# Designing an antibody Fv against DNA phosphorothioation-associated protein 4

Target, DNA phosphorothioation-associated protein 4 from Gammaproteobacteria: MIDRVRKPEKFEGLLKQLKEEEKIFSSYKDILIFAACLAKSRQVREPFLKSSEPIPLHIFSGEFDMAVINAIAITEQNDYEIQFLSEENQERKIMIFEEYAAAGLQIIEDEVLSRGKSVLESFIELLADEEADKNLLGDISSLAY

Starting Fv, with VH and VL each numbered sequentially: VH: EVQLVESGGGLVQPGGSLRLSCAASEFTVRVYYMSWVRQAPGKGLEWVSVILANGNIYYADSVKGRFTISRDSSKNTLYLQMNSLRAEDTAVYYCARGRHGRPFDYWGQGTLVTVSS VL: DIQMTQPPSPLFASVGDRVTITCRASQSISDSLAWYQQKPGKAPKLLIYKASNLHSGVPSRFSGSGSETEFTLTISSLQPDDFATYYCQQYYSYPLTFGQGTKVEIK

The predicted pose of the binder on its target:
């Protein structure tokens, strides 16, 4: 049974910057949750090979954290099967979350760090832009874009 | 700043081939939707092809079987392989970035393809 | 395929005018419609997406409205920089399709 959530080694600098330097997030877990939601809303997912120090799964213990992980997993299935959320599929569920989080970290790096503004200002603009799109998990069927 | 730079256009005879490139900077091609859009001289815009972030690919009917879109993540570059070119393929070809819910938010300056005997 | 129809070009206007450009889809596209501005020799620029959302950096004098099959781009007070060709485009289903364009010219 998997007991950890991996995070891509490539983004250790970004994670440290968002948590330690800018203090936008209080934990790496919260950064991964946000990144996964962002990537899901963009319908983008990225596998990765090299991981840094993983986060123990029990850190994702809140009802919100597990709801996000489960929602992402079930919407990845064509038929939205509830049985996919069973513990026998936990390894696949966590891998799906990790890959969405990795893609979201790339989007944050591209759109927050590459803007030529303060990191906080760029992050606020990203949030406002995503709210305007109103695409988070709710409007995914039959659209070309 | 986000930049898209197309290259590889030129003069080619009917039935010939060309490969277009679109070099991207300040963003990662693989996590966006990448399209080719063309514009014949004096005419309107025509969508040609897209490769989605997840790798799914779609083509306009007029180019299916002749054109192939691809990307190279290591070079952060989008490609369009154009085979069996026809006079009606003569156009400026634009590379365009998009994302789910927002098409073509950034465009390159275009590269001219002329198909003439 | 979904056909997008714009009114015939050109549309003549003066600086300061309120300009409206319409776009009609051959079937419902919900709100999956974008507007682009293009000047001669230049690439198009995104103005509006999702029928009414203003793209980042676009002046607030531009606005979009409509849904389903009928859409409108409005320029509240035309500026000299706004003389250009405007395209609507649906992204509801493949193939993606554009209107023919509407050129806004000086009266």
């Amino acid at each position: 049974m998997i007991d950890r959530v991996r995070k891509p080694e490539k983004f250790e600098g970004l994670l440290k910057q968002l948590k330690e330097e800018e203090k936008i997030f209080s934990s790496y877990k919260d950064i991964l949750i946000f990144a996964a939601c962002l990537a899901k809303s963009r319908q983008v997912r990225e596998p990765f090979l090299k991981s840094s120090e993983p986060i123990p799964l029990h850190i994702f213990s809140g009802e919100f954290d597990m709801a996000v992980i489960n929602a992402i997993a079930i919407t990845e299935q064509n038929d939205y099967e509830i049985q996919f959320l069973s513990e026998e599929n936990q390894e696949r569920k966590i891998m799906i979350f990790e890959e969405y989080a990795a893609a979201g970290l790339q989007i944050i790096e591209d759109e927050v760090l590459s803007r030529g503004k303060s990191v906080l200002e760029s992050f606020i603009e990203l949030l406002a832009d995503e709210e305007a799109d109103k695409n988070l998990l709710g409007d995914i069927s039959s659209l070309a874009y | 700043e986000v930049q898209l730079v197309e290259s590889g256009g030129g003069l080619v005879q009917p039935g010939g081939s060309l490969r277009l490139s679109c070099a991207a900077s300040e963003f990662t091609v693989r996590v966006y939707y990448m399209s080719w859009v063309r514009q014949a001289p004096g005419k309107g815009l025509e969508w040609v092809s897209v490769i989605l972030a997840n790798g799914n690919i779609y083509y306009a009917d007029s180019v299916k079987g002749r054109f192939t879109i691809s990307r190279d993540s290591s070079k952060n570059t989008l490609y369009l392989q154009m085979n069996s070119l026809r006079a009606e393929d003569t156009a400026v070809y634009y590379c365009a970035r998009g994302r789910h819910g927002r098409p073509f938010d950034y465009w390159g300056q275009g590269t001219l393809v002329t198909v003439s005997s | 395929d979904i056909q997008m129809t714009q009114p015939p070009s050109p549309l003549f206007a003066s600086v300061g005018d309120r300009v409206t450009i319409t776009c009609r889809a051959s079937q419902s596209i919900s709100d999956s419609l974008a507007w682009y501005q293009q000047k001669p020799g230049k690439a198009p620029k995104l103005l509006i997406y999702k029928a009414s959302n203003l793209h980042s950096g676009v002046p607030s004098r531009f606005s979009g409205s409509g849904s389903e099959t009928e859409f409108t781009l409005t320029i509240s007070s035309l500026q000299p920089d706004d003389f250009a060709t405007y395209y609507c485009q649906q992204y509801y289903s493949y193939p993606l399709t554009f209107g023919q364009g509407t050129k806004v010219e000086i009266k």

Every structure here, and every gain, loss or lack of change, is computed rather than measured.

## Trial 1

What happens to the starting design with asparagine in place of VH Glu26 and lysine in place of VH Arg102?

Prediction: It ranks higher and becomes the working design. VH Lys102 keeps the salt bridge to target Asp129 but drops the one to target Asp133, which VL Lys50 picks up. VH position 26 still only grazes target Asp110, though removing its negative charge may ease repulsion. Neither mutation can be credited alone.

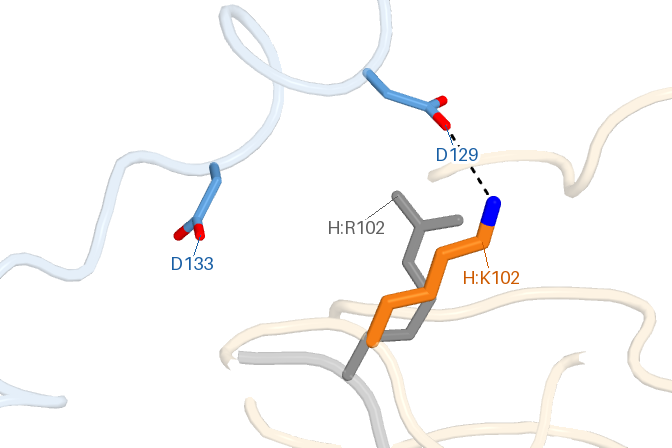
Lysine (orange) in place of VH Arg102 (gray), with target Asp129 and Asp133 (blue). These views use one predicted model apiece and draw its polar contacts as dashes; the description keeps to bonds found in a majority of the models.

## Trial 2

What is the effect of proline in place of VH Thr28 and lysine in place of VH His100?

Prediction: The predicted effect is strongly negative, and both are discarded. No reliable pose emerges, so only the old contacts offer clues. VH Thr28 hydrogen-bonds to target Gln106 and Asp110, and proline has neither its hydroxyl nor its backbone NH. Lysine removes a ring that rests against target Arg42, Gln43 and Tyr145.

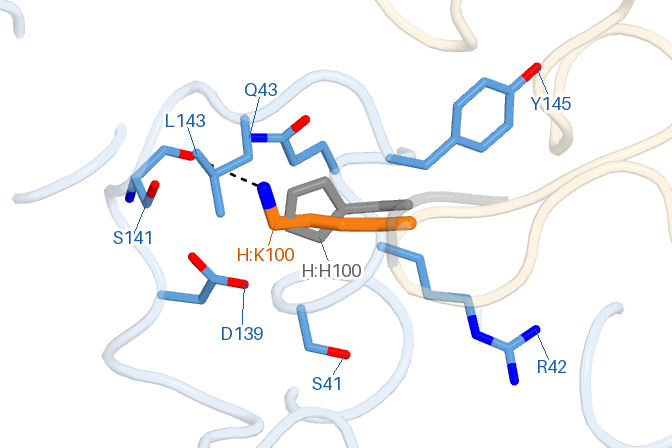
Lysine in place of VH His100, with target Arg42, Gln43 and Tyr145.

## Trial 3

How does the design fare with isoleucine in place of VH Val31, asparagine in place of VH Tyr33, phenylalanine in place of VL Tyr91 and lysine in place of VL Tyr92?

Prediction: It scores above the working design, and all four carry forward. The longer VH Ile31 adds target Ile107 to its contacts with target Val44, Glu46 and Gln106, plausibly filling a partly hydrophobic patch. VL Phe91 gains target Leu143 but loses a backbone hydrogen bond to target Tyr145. VH Asn33 and VL Lys92 preserve their predecessors' contacts.

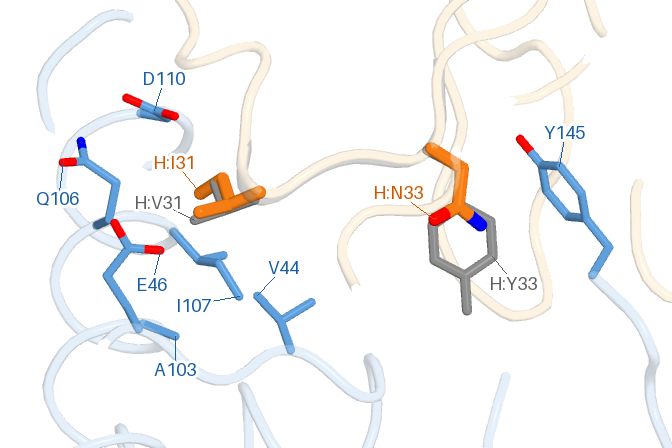
Isoleucine and asparagine in place of VH Val31 and Tyr33, with target Val44, Ile107 and Tyr145.

## Trial 4

What follows from valine in place of VH Ala53 and histidine in place of VH Arg99?

Prediction: The variant ranks lower and is dropped. Valine meets target Val44 as alanine does. Histidine, shorter and mostly uncharged, hydrogen-bonds to target Arg42 but forfeits the salt bridges to target Asp129, Glu130 and Asp133, the likelier cause.

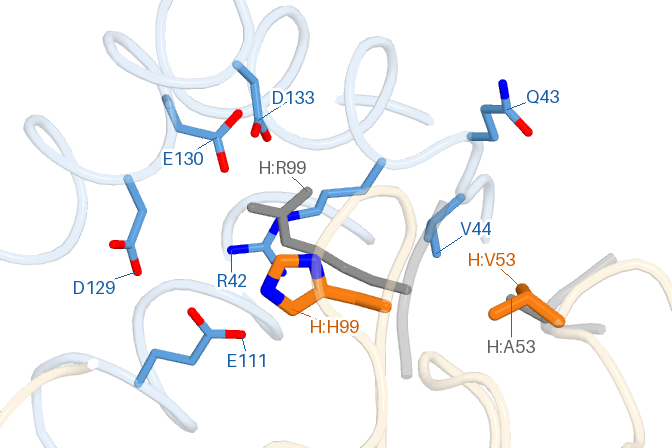
Histidine and valine in place of VH Arg99 and Ala53, with target Arg42, Val44, Glu130 and Asp133.

## Trial 5

What about serine in place of VH His100, tyrosine in place of VH Pro103, lysine in place of VL Ser56 and isoleucine in place of VL Phe91?

Prediction: This Fv is predicted to bind more weakly and is set aside. The pose shifts, and VH positions 100 and 103 and VL position 91 all lose target Tyr145. New hydrogen bonds to target Asp133 apparently cannot compensate, while VL Lys56 brings positive charge close to target Arg115.

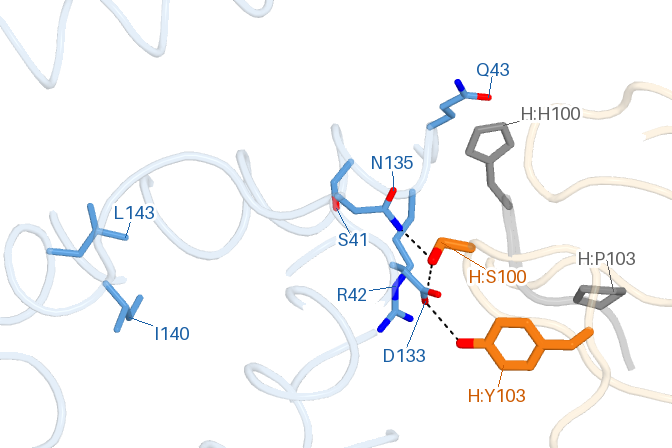
Serine and tyrosine in place of VH His100 and Pro103, with target Arg42, Asp133 and Asn135.

## Trial 6

What results from tyrosine in place of VH Ser35, tryptophan in place of VH Lys102, aspartate in place of VL Asn53 and methionine in place of VL Phe91?

Prediction: The combination scores far below the working design, which stays. The Fv moves, and none of the new residues holds a stable contact. Gone are their predecessors' salt bridge to target Asp129, hydrogen bond to target Ala132 and packing against target Leu143 and Tyr145. Added bulk may be responsible.

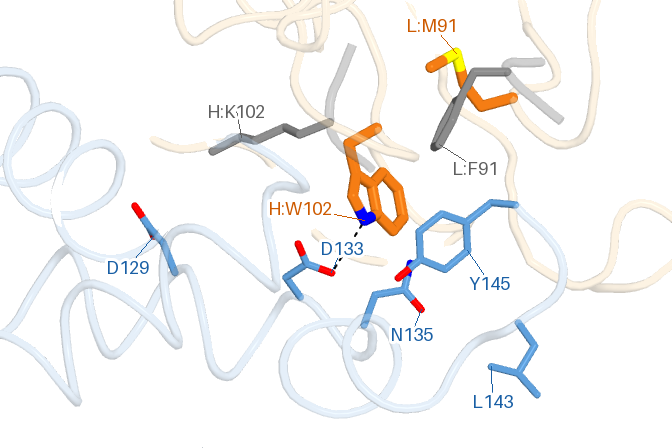
Tryptophan and methionine in place of VH Lys102 and VL Phe91, with target Asp129, Leu143 and Tyr145.

## Trial 7

How does the Fv respond to phenylalanine in place of VH Ile31 and arginine in place of VH Tyr32?

Prediction: The pair is predicted to be highly deleterious and is not kept. VH Phe31 loses target Ile107, and nearby VH Thr28 loses target Gln106, suggesting a disturbed CDR-H1 loop. VH Arg32 turns a hydrogen bond with target Glu111 into a salt bridge, but sits near the similarly charged target Arg42.

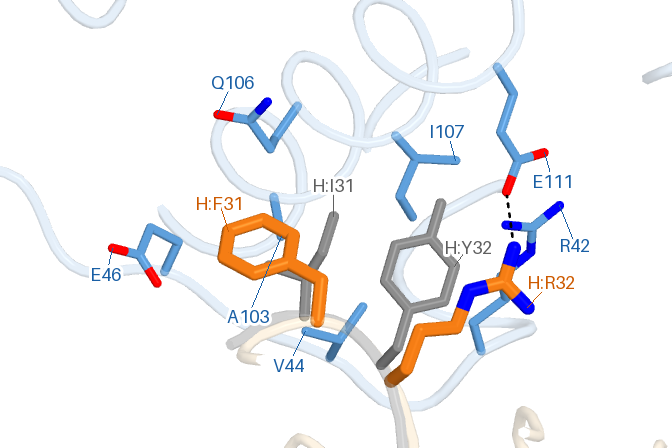
Phenylalanine and arginine in place of VH Ile31 and Tyr32, with target Arg42, Ile107 and Glu111.

## Trial 8

What comes of arginine in place of VH Tyr32, alanine in place of VH Pro103 and tyrosine in place of both VL Phe91 and VL Lys92?

Prediction: The design ranks far lower and is discarded. Its pose is too uncertain to interpret. Both VL tyrosines restore starting residues, so suspicion falls on the VH mutations, which replace partners of target Glu111 and Tyr145.

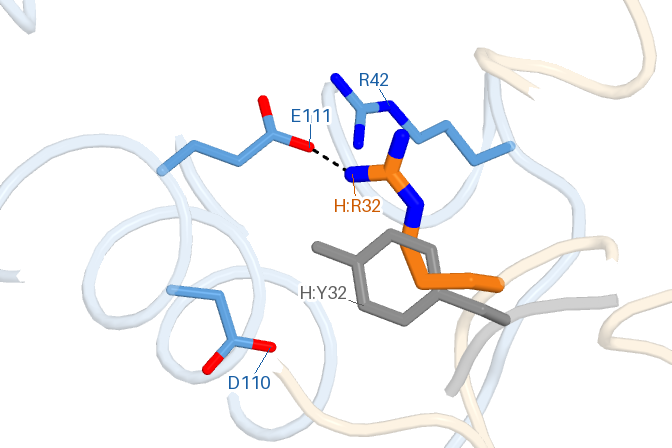
Arginine in place of VH Tyr32, with target Arg42, Asp110 and Glu111.

## Trial 9

What is expected from methionine in place of VL Ser30 and tyrosine in place of VL Phe91?

Prediction: The pair is predicted to be neutral, so the working design stands. VL position 30 makes no lasting contact either way. Both rings at VL position 91 lie against target Leu143 and Tyr145, suggesting that the hydroxyl matters little.

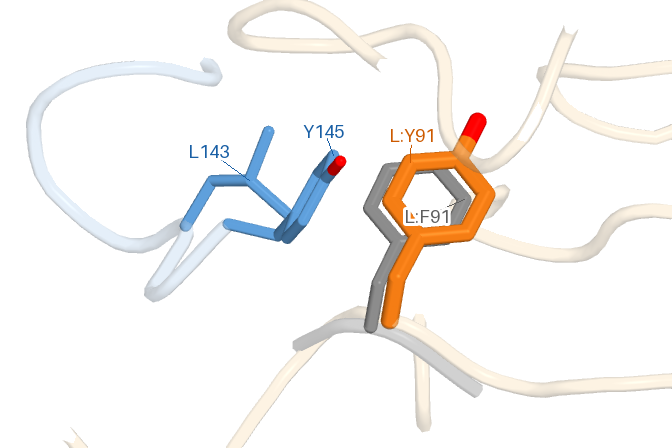
Tyrosine in place of VL Phe91, with target Leu143 and Tyr145.

## Trial 10

What happens with proline in place of VH Thr28 and phenylalanine in place of VH Arg30?

Prediction: The Fv is predicted to bind much more weakly, and neither is retained. Both residues still touch the target, but the hydrogen bonds to its Gln106 and Asp110 and the salt bridge to its Glu46 disappear. Nonpolar contact seems a poor substitute beside these polar groups.

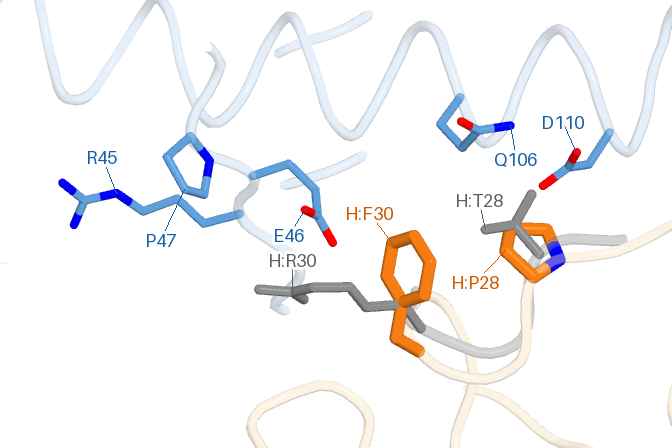
Proline and phenylalanine in place of VH Thr28 and Arg30, with target Glu46, Gln106 and Asp110.

## Trial 11

How does the design fare with glycine in place of VH Arg99 and valine in place of VH Gly101?

Prediction: It scores far below the working design and is dropped. Glycine gives up the salt bridges to target Asp129, Glu130 and Asp133, while valine sets a nonpolar group against that last aspartate. The pose shifts, and VH His100 loses target Gln43. As in trial 4, the missing arginine is a plausible cause.

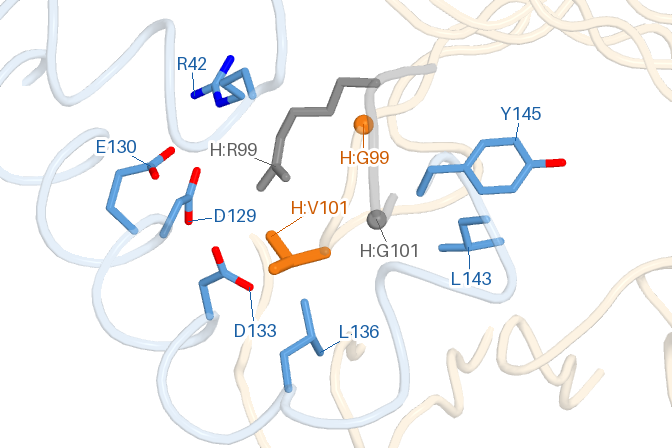
Glycine and valine in place of VH Arg99 and Gly101, with target Asp129, Glu130 and Asp133.

## Trial 12

What is the effect of leucine in place of both VH Ile31 and VL Ser32?

Prediction: The variant ranks about level, and the working design remains. VH Leu31 keeps target Gln106 but loses target Val44, Glu46 and Ile107. VL Leu32 settles against target Leu143, which serine only brushes. Losses and gains may cancel.

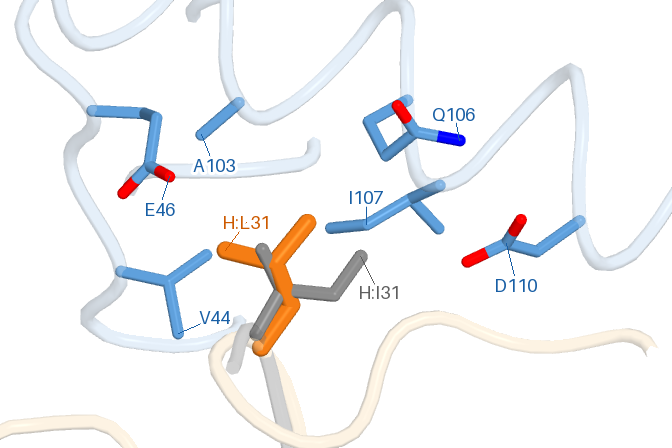
Leucine in place of VH Ile31, with target Val44, Glu46, Gln106 and Ile107.

## Trial 13

What follows from proline in place of VH Ala53 and glycine in place of VL Ser32?

Prediction: The pair is predicted to be beneficial and joins the working design. Local contacts do not explain why: proline still meets target Val44, and glycine only skims target Leu143. Elsewhere, VL Lys50 and Phe91 gain hydrogen bonds to the target backbone, while VL Tyr94 loses its own. Proline might stiffen CDR-H2, or glycine might give its neighbors room.

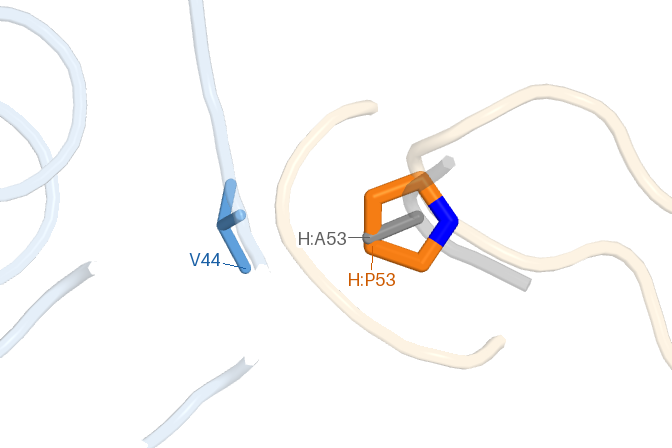
Proline in place of VH Ala53, with target Val44.

## Trial 14

What about leucine in place of VH Phe104 and aspartate in place of VL Tyr49?

Prediction: The predicted effect is negative, so both are left behind. Leucine loses the ring's contact with target Tyr145. In the VL framework, aspartate exchanges hydrogen bonds to target Asp129 for a probably repulsive pairing of negative charges. The pose also moves.

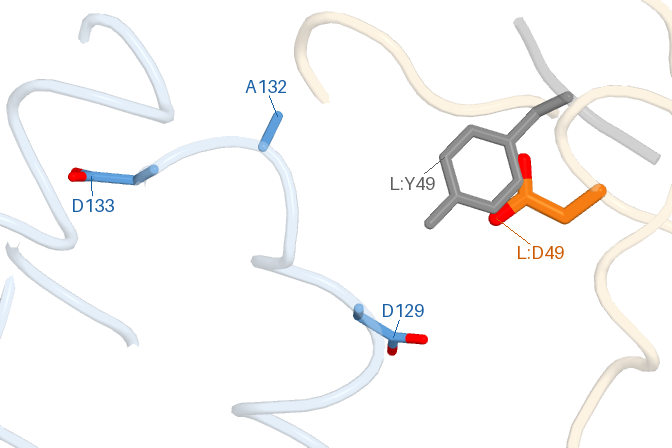
Aspartate in place of VL Tyr49, with target Asp129, Ala132 and Asp133.

## Trial 15

What results from phenylalanine in place of VH Gly98 and leucine in place of VL Gly32?

Prediction: The design ranks much lower and is not kept. The new side chains reach target Ala144 and Tyr145, respectively, but VH Asn33, Gly101 and Pro103 lose interactions with that tyrosine. Crowding is plausible, more so from phenylalanine, since VL Leu32 is tolerated in trial 12.

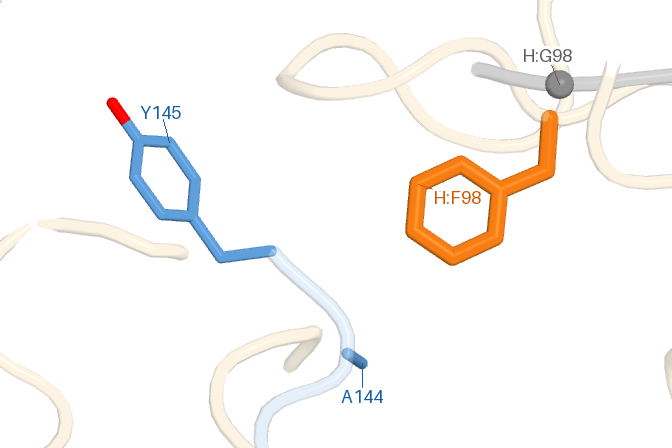
Phenylalanine in place of VH Gly98, with target Ala144 and Tyr145.

## Trial 16

How does the Fv respond to phenylalanine in place of VH Ile31 and arginine in place of VH His100?

Prediction: It is predicted to bind far more weakly, leaving the working design unchanged. VH Phe31 reaches target Ala103 but again loses target Ile107. VH Arg100 adds hydrogen bonds to the target backbone, yet gives up packing against target Arg42 and Tyr145 and the hydrogen bond to target Gln43. Either mutation could be responsible.

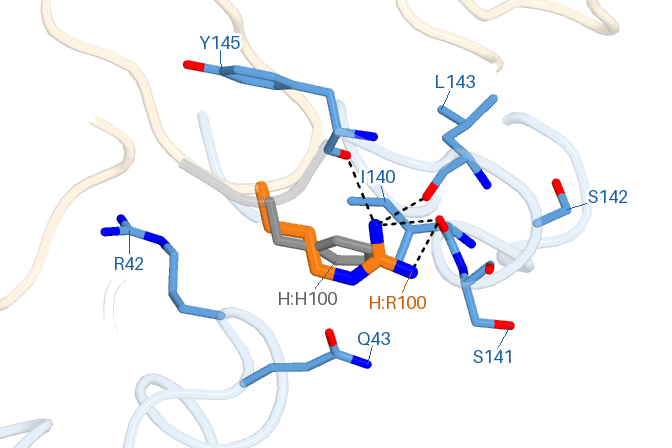
Arginine in place of VH His100, with target Arg42, Gln43 and Tyr145.

## Trial 17

What is expected from histidine in place of VH Asn26 and phenylalanine in place of VL Tyr94?

Prediction: The variant scores on a par with the working design and is not adopted. VH position 26 stays at the fringe, near target Asp110. VL Phe94 preserves the contacts with target Ala144 and Tyr145, so the hydroxyl appears dispensable.

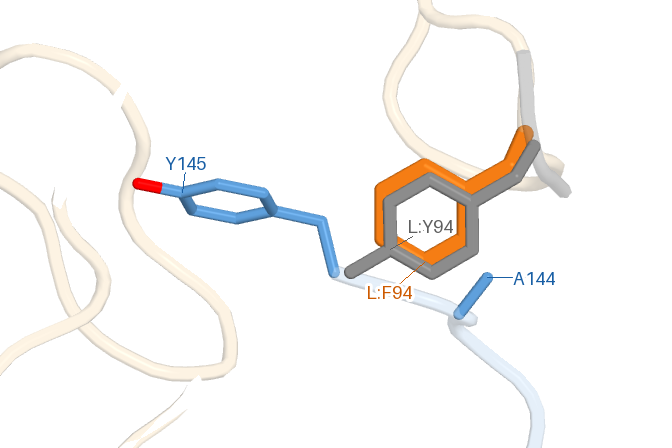
Phenylalanine in place of VL Tyr94, with target Ala144 and Tyr145.

## The final design

The best design comes from trial 13. It carries VH Asn26, Ile31, Asn33, Pro53 and Lys102 with VL Gly32, Phe91 and Lys92, ranks far higher than the start, and has a confidently predicted interface.

Final sequence: VH: EVQLVESGGGLVQPGGSLRLSCAASNFTVRIYNMSWVRQAPGKGLEWVSVILPNGNIYYADSVKGRFTISRDSSKNTLYLQMNSLRAEDTAVYYCARGRHGKPFDYWGQGTLVTVSS VL: DIQMTQPPSPLFASVGDRVTITCRASQSISDGLAWYQQKPGKAPKLLIYKASNLHSGVPSRFSGSGSETEFTLTISSLQPDDFATYYCQQFKSYPLTFGQGTKVEIK

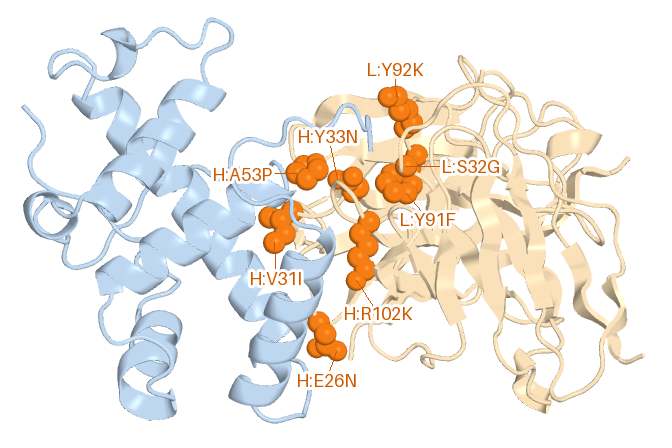
The final complex, with the target pale blue, the binder pale orange and side chains that differ from the start as orange spheres.

## What this target wants from a binder

Because the mutations come in groups, preferences at single positions are inferences. In CDR-H1, the predictions favor polar partners: VH Thr28 for target Gln106 and Asp110, VH Arg30 for target Glu46, and VH Tyr32 for target Glu111. VH position 31 suits a medium aliphatic side chain, with isoleucine reaching target Val44 and Ile107.

Along the target's acidic Asp129, Glu130 and Asp133, they favor positive charge from VH Arg99, VH Lys102 and VL Lys50, supported by hydrogen bonds from VL Tyr49. Around the target's terminal Leu143 to Tyr145, they favor rings: VH His100, Pro103 and Phe104, and either phenylalanine or tyrosine at VL positions 91 and 94. Glycines at VH positions 98 and 101 appear to leave room for this tail.

The predictions argue against proline at VH position 28, phenylalanine at VH positions 31 and 98, arginine at VH position 32, and aspartates facing the acidic stretch. Every variant that replaces VH Arg99 or His100 also ranks lower, even when it makes new contacts.